# Mutating a nanobody against the exodeoxyribonuclease 7 small subunit

Target, exodeoxyribonuclease 7 small subunit: MEEGMTYEKAYKELEQITTEIENESITVDVLADKVRRASELVEFCREKLRSAELEINKITSQSDSQISAK

Starting nanobody, numbered sequentially along the chain: QVQLVESGGGLVQAGGSLRLSCAASGRTSDILLIGWFRQAPGKERESVAAIIIVIGKLHYADSVKGRFTISRDNSKNTVYLQMNSLKPEDTAVYYCAALVAGPDNPFDLSVYWGQGTQVTVSS

Here is the predicted structure of the unmutated complex.
Amino acid sequence: MEEGMTYEKAYKELEQITTEIENESITVDVLADKVRRASELVEFCREKLRSAELEINKITSQSDSQISAK
Amino acid sequence: QVQLVESGGGLVQAGGSLRLSCAASGRTSDILLIGWFRQAPGKERESVAAIIIVIGKLHYADSVKGRFTISRDNSKNTVYLQMNSLKPEDTAVYYCAALVAGPDNPFDLSVYWGQGTQVTVSS
């Protein structure tokens, strides 16, 4: 995965790949390249969401404890 | 590591219908795309319809939109191509194909092909 990739950039690239697939009659080689890239971007997005979910769970648990103490 | 077995080809008159089946076995959980390609005499093999599992989308070539429908039975690992309103131009060998994530590097994709099934549409 290249440097500077963000969830927003990855999502935009996935949308572009989807459009390219829908609008072209294509060879298996071209389709395989697009699917490989889509798979990389999907995995990147999944890891970003997992990391964000874990961080939100920490903050929510801490906030619930502080709210209860208040 | 993935095996694909096609069935359902044959000879049909123009305007008729056929249903192709592709049974997938082996490492089916690693399939990122499964679908149909076709090759007519003297032409390059081209996409017809595919299920792009990794992004949850369907692909249809423009020439078959509205006439062909791809579907999947996950419990049987079988993919179907319902071909309606067949034309002589649809005559080709139809191949089931799968793009599969590699066991060592999931982004090093392998392509697996079925044996091909002949579809002939007479006028």
């Amino acid at each position: 995965m290249e440097e500077g990739m963000t969830y927003e950039k990855a999502y935009k690239e996935l949308e572009q790949i989807t459009t390219e697939i829908e609008n072209e009659s294509i060879t298996v080689d071209v389709l395989a390249d697009k699917v490989r890239r889509a798979s990389e971007l999907v995995e990147f997005c999944r890891e970003k969401l997992r990391s964000a979910e874990l961080e939100i769970n920490k903050i929510t648990s801490q906030s619930d404890s502080q709210i209860s103490a208040k | 590591q993935v095996q694909l077995v096609e069935s359902g080809g044959g000879l049909v008159q123009a305007g008729g219908s056929l249903r192709l089946s592709c049974a997938a076995s082996g490492r089916t959980s690693d399939i990122l795309l499964i679908g149909w390609f076709r090759q007519a005499p003297g032409k390059e093999r081209e996409s017809v319809a595919a299920i792009i599992i990794v992004i949850g989308k369907l692909h249809y070539a423009d020439s078959v939109k509205g006439r062909f429908t791809i579907s999947r039975d996950n419990s049987k690992n079988t993919v179907y191509l319902q071909m309606n309103s067949l034309k002589p131009e649809d005559t080709a060998v139809y191949y089931c194909a799968a793009l599969v994530a590699g066991p060592d590097n999931p982004f090093d994709l392998s392509v697996y092909w079925g044996q091909g099934t002949q579809v002939t549409v007479s006028s």

The structures and effects that follow are all computer predictions, and none has been tested at the bench.

## I55T

We begin in the binder's CDR2, where I55 lightly brushed the target's L14, T18, I21, A38 and V42. When I55T was introduced, predicted binding was weakened, and the mutant could not be placed with confidence. That patch is mostly hydrophobic, so it probably suited isoleucine better than the smaller, more polar threonine.

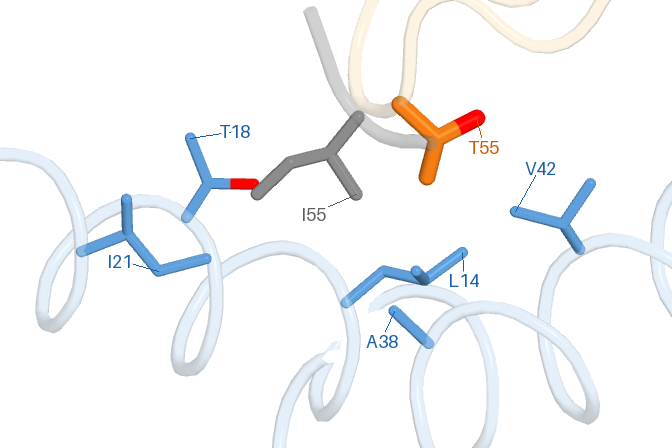
I55T beside target L14, T18, I21, A38 and V42, with the old side chain gray, the new one orange and the target's residues blue. Dashes in these pictures mark polar contacts in a single prediction; the discussion ignores those that don't recur across predictions.

## I55R, L99E and L109W

Here I55 changed along with two CDR3 leucines: L99, which lay against target A32 and V35, and L109, against V35 and R36. With these mutations, the binder was predicted to grip the target worse. No reliable pose emerged. Two charges and a bulky ring plausibly disturbed the hydrophobic packing, though we cannot single out one.

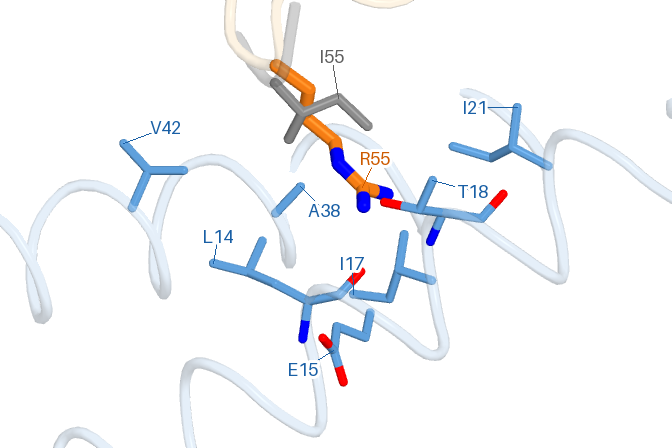
I55R, laid onto the parent's pose, near target L14, T18, I21, A38 and V42.

## L32R

In CDR1, L32 rested on the target's V35. L32R sent predicted binding up, and this mutant became the parent sequence, the design on which further mutations were made. The arginine only grazed V35, while binder V54 gained packing on target A38. A slight shift in seating may have helped, but the contacts offer no clear explanation.

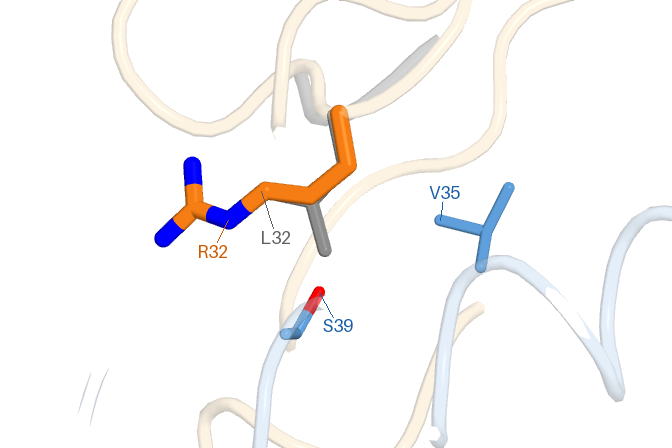
L32R beside target V35 and S39.

## L99Y

Now take L99 alone, sitting on target A32 and V35. When L99Y was introduced into the parent sequence, predicted binding was greatly weakened. The model found no convincing pose, perhaps because a space that fitted leucine could not take a long aromatic ring with a polar tip.

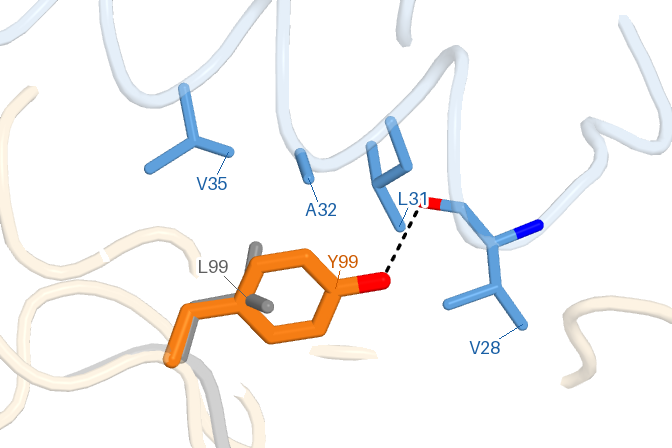
L99Y with target V28, L31, A32 and V35.

## I53R, G102S and V111W

Of these binder residues, I53 and G102 had no consistent target contact, while V111 in CDR3 touched target V28. With all three mutations, the binder was predicted to grip better, and this became the parent sequence.

W111 reached both V28 and A32, whereas R53 and S102 made no lasting contact. Meanwhile, binder E46 and S47 lost hydrogen bonds to target S25 and I26, respectively, and binder A61 came off S25. The tryptophan's broader hydrophobic coverage is a likely contributor, but it was never tested alone.

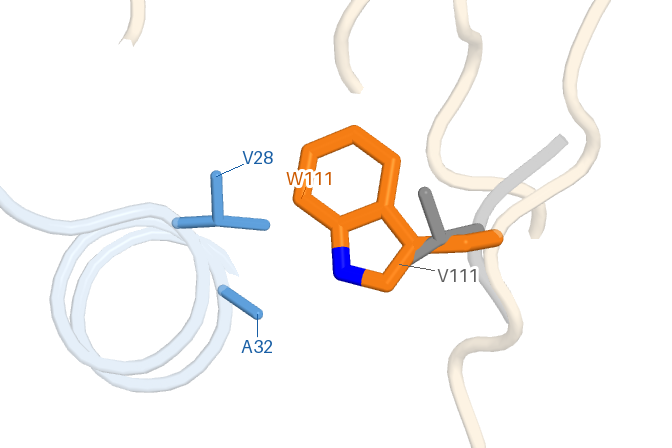
V111W beside target V28 and A32.

## A101R, P103S and F107G

All three sites lie in CDR3. A101 and P103 had no steady hold on the target, and F107 lay across its S39, E40 and E43. Together, the mutations sent predicted binding sharply up, giving us a new parent sequence.

R101 just reached E43, S103 stayed clear, and G107 skimmed R36 and E40. But look at the neighbors: binder P106 now packed on E40 and E43, and the backbone of L109 hydrogen-bonded to target R36. The loop seemed to have settled differently against the helix.

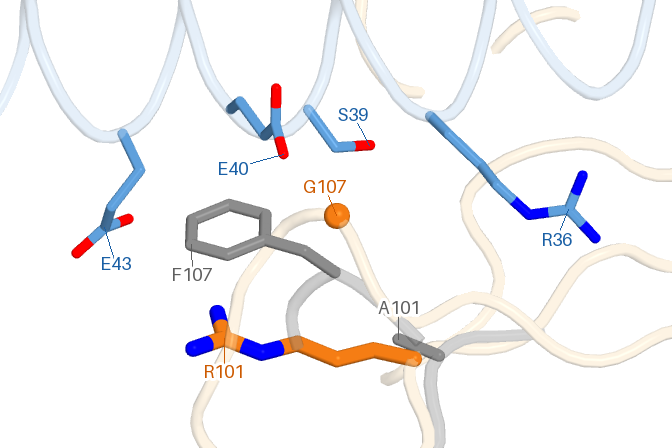
F107G and A101R near target R36, S39, E40 and E43.

## G107F

What about restoring the phenylalanine alone, in place of the glycine that skimmed target R36 and E40? When G107F was introduced, predicted binding was greatly weakened.

F107 returned to S39, E40 and E43, and the binder's framework regained contacts with target I26 and V28. Yet the P106 packing and the L109 hydrogen bond disappeared. So removing phenylalanine mattered in this background, probably because its rigid ring kept the loop from settling.

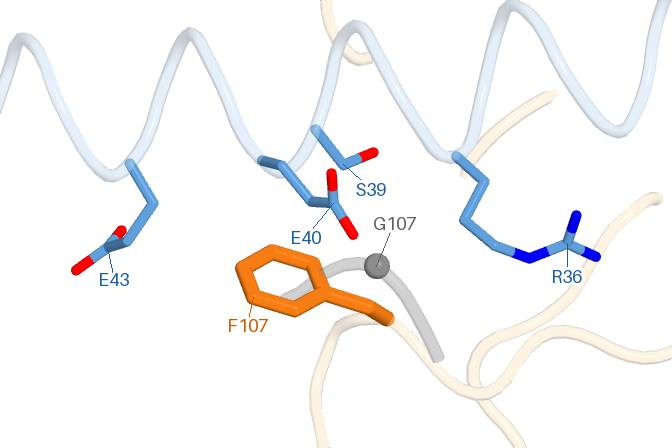
G107F against target R36, S39, E40 and E43.

## G107R

The same glycine, lightly touching target R36 and E40, next became arginine. With G107R, the binder was predicted to grip about the same, and the parent sequence was kept.

R107 packed on R36 and E40 and formed a salt bridge with E40, while binder R101 formed one with E43. However, R107 also came near the target's positive R37, and repulsion may have offset the gains. Evidently a long, flexible side chain could be accommodated here.

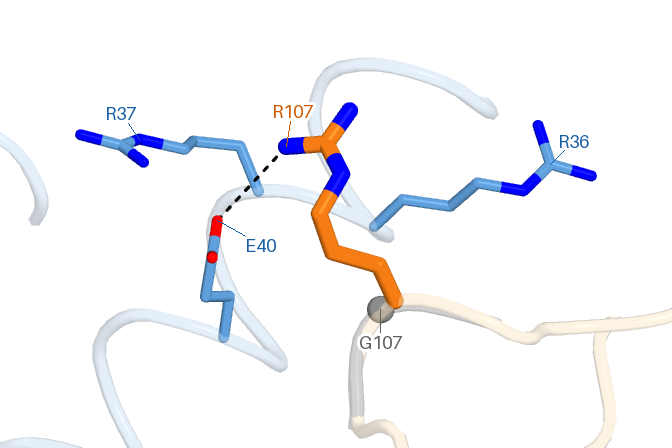
G107R among target R36, R37 and E40.

## L33T

Back in CDR1, L33 nestled against target L31 and V35. L33T sent predicted binding far down. Threonine barely reached either residue, and the mutant's other gains, a hydrogen bond from binder S47 to the target's I26 backbone and a salt bridge from binder K57 to target E22, did not compensate. Leucine's length and hydrophobicity were probably both useful.

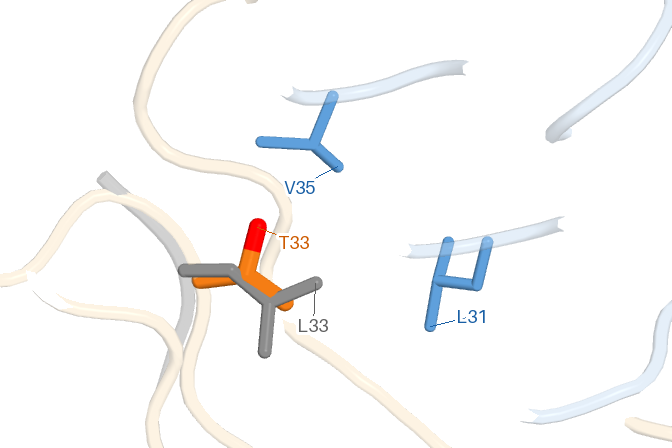
L33T beside target L31 and V35.

## L33P

Proline then replaced that same leucine on target L31 and V35. When L33P was introduced, predicted binding was greatly weakened, with no trustworthy pose. Like threonine, proline lacks leucine's reach, and it may also have distorted the binder's backbone.

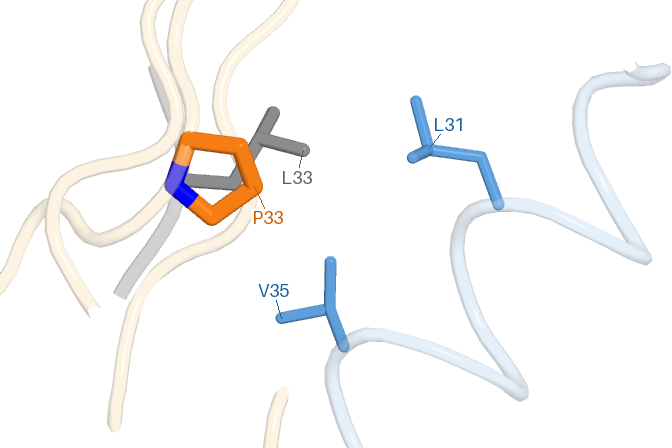
L33P beside target L31 and V35.

## I55T, L99I and L109Y

In the parent sequence, I55 now packed on target T18. L99 covered A32 and V35, and L109 lay on V35 and R36 with its backbone hydrogen bond. With these mutations, the binder was predicted to grip far worse, and its placement was uncertain. I55T had already been unfavorable alone, so we cannot tell what the other two contributed.

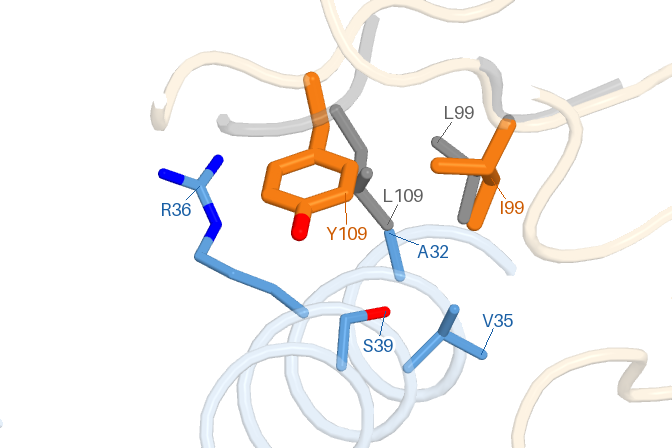
L109Y and L99I near target A32, V35, R36 and S39.

## P106R

P106 in CDR3 sat on the target's E40 and E43. P106R drove predicted binding steeply down. Despite those acidic partners, the arginine found no steady contact, and L109 lost its hydrogen bond to target R36. New links from binder K57 and D62 to target E22 and S25, respectively, were not enough. Proline's ring may have been shaping the loop as well as packing.

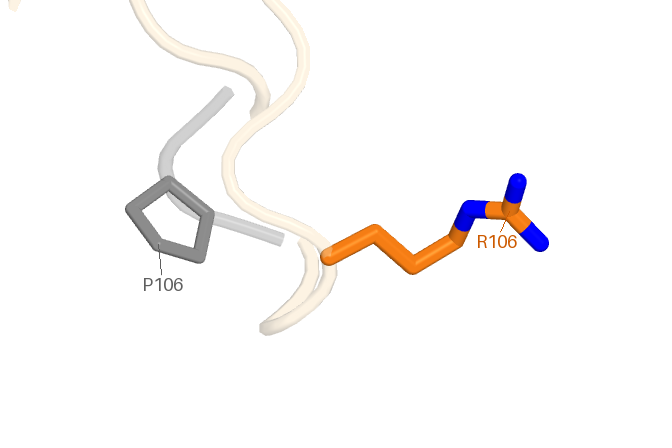
P106R, with the old binder laid onto the new pose and no target residue close enough to be drawn.

## P106S

Next, the proline on target E40 and E43 gave way to a small serine. When P106S was introduced, predicted binding was greatly weakened. Again position 106 left the target and the L109 hydrogen bond vanished. Two very different replacements had the same effect, suggesting that the loss of proline itself was responsible.

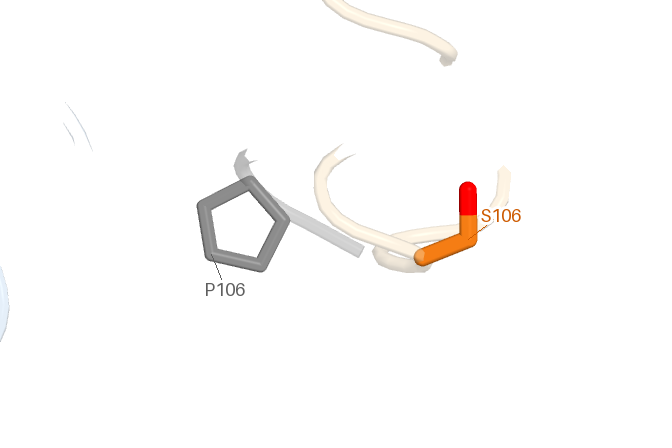
P106S, with the old binder laid onto the new pose and no target residue near enough to show.

## I55E

Here a negative charge replaced the binder's I55, which rested on target T18. With I55E, the binder was predicted to grip far worse. Glutamate held no steady contact, and binder V54 came off target S39, although K57 gained a salt bridge to target E22. As with threonine, a polar group seemed poorly matched to this largely hydrophobic patch.

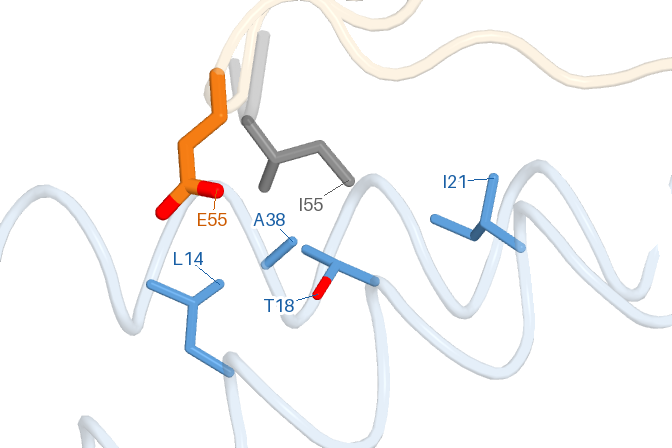
I55E near target L14, T18, I21 and A38.

## L33K, I55V and L99V

These binder sites all packed on the target: L33 on L31 and V35, I55 on T18, and L99 on A32 and V35. The combination sent predicted binding far down and left no dependable pose. Lysine brought charge to a hydrophobic contact and both valines shortened a side chain, so any of them could have contributed.

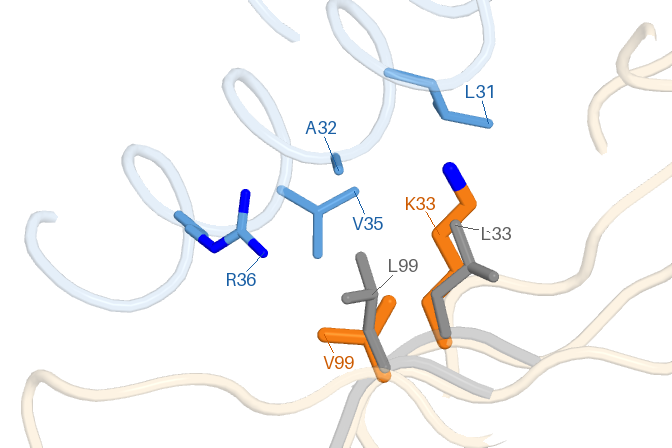
L33K and L99V, laid onto the parent's pose, near target L31, A32, V35 and R36.

## T28I, R101V and W111D

The binder's T28 in CDR1 had no regular contact, R101 grazed target E43, and W111 covered target V28 and A32. When these mutations were introduced, predicted binding was greatly weakened. None of the new residues held on to the target, though binder K57 paired with target E22. Trading tryptophan's hydrophobic surface for a small acid is a plausible cause, but was not isolated.

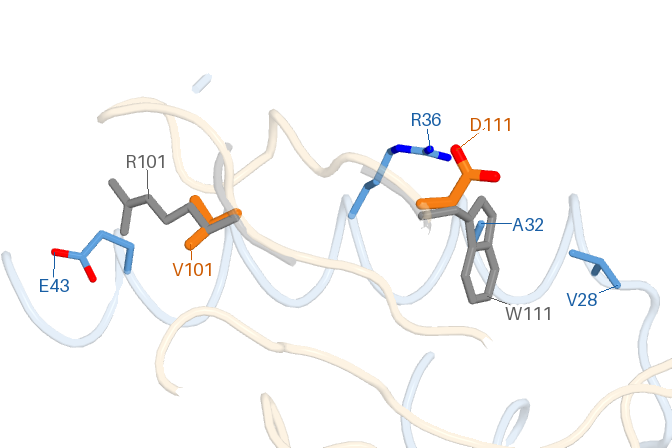
W111D and R101V with target V28, A32, R36 and E43.

## I52P, G107T and L109P

I52 in CDR2 packed on target I21 and V35, G107 skimmed R36 and E40, and L109 lay on V35 and R36, hydrogen-bonding to the latter. With these mutations, the binder was predicted to grip far worse, and the model could not settle on a pose. The prolines may have disrupted both packing and backbone shape, and threonine may have constrained the loop, but their effects cannot be separated.

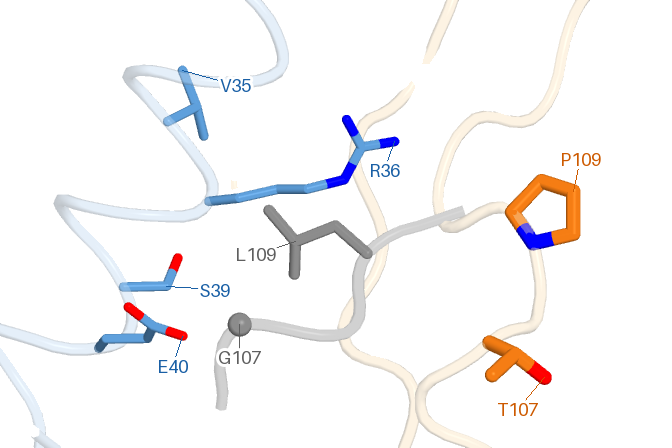
L109P and G107T, laid onto the parent's pose, near target V35, R36, S39 and E40.

## What this target wants from a binder

The best design carried L32R, I53R, A101R, G102S, P103S, F107G and V111W. It was predicted to bind far better than the start, with a confidently modelled interface.

Its sequence: QVQLVESGGGLVQAGGSLRLSCAASGRTSDIRLIGWFRQAPGKERESVAAIIRVIGKLHYADSVKGRFTISRDNSKNTVYLQMNSLKPEDTAVYYCAALVRSSDNPGDLSWYWGQGTQVTVSS

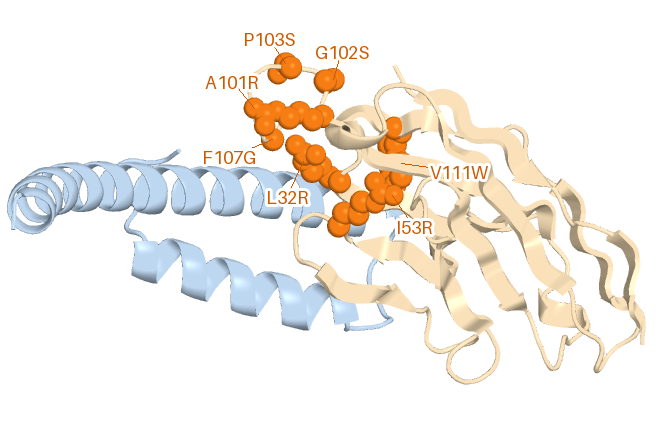
The whole final complex, with the target pale blue, the binder pale orange and side chains that differ from the start as orange spheres.

The predictions favor hydrophobic coverage of the target's helical face around V28, L31, A32 and V35. The binder supplied it with leucines at 33, 99 and 109, isoleucine at 52, phenylalanine at 37 and tryptophan at 111. Single mutations supported L33 and L99 directly, while the case for the others rests on contacts and, except for F37, combined mutations.

In CDR2, the predictions favor isoleucine at 55, next to target T18. Around it, binder V54 packed on A38, S39 and V42, K57 lay on T18, and H59 hydrogen-bonded to the I21 backbone. In CDR3, they favor proline at 106 against target E40 and E43, with glycine or arginine at 107, an arrangement that kept the L109 backbone bonded to target R36. Arginine was also preferred to leucine at binder position 32.

They disfavor short replacements at 33, polar ones at 55, tyrosine at 99, phenylalanine at 107 and the loss of P106. Added salt bridges never made up for lost packing in these models, so hydrophobic fit and loop shape are the features to preserve first.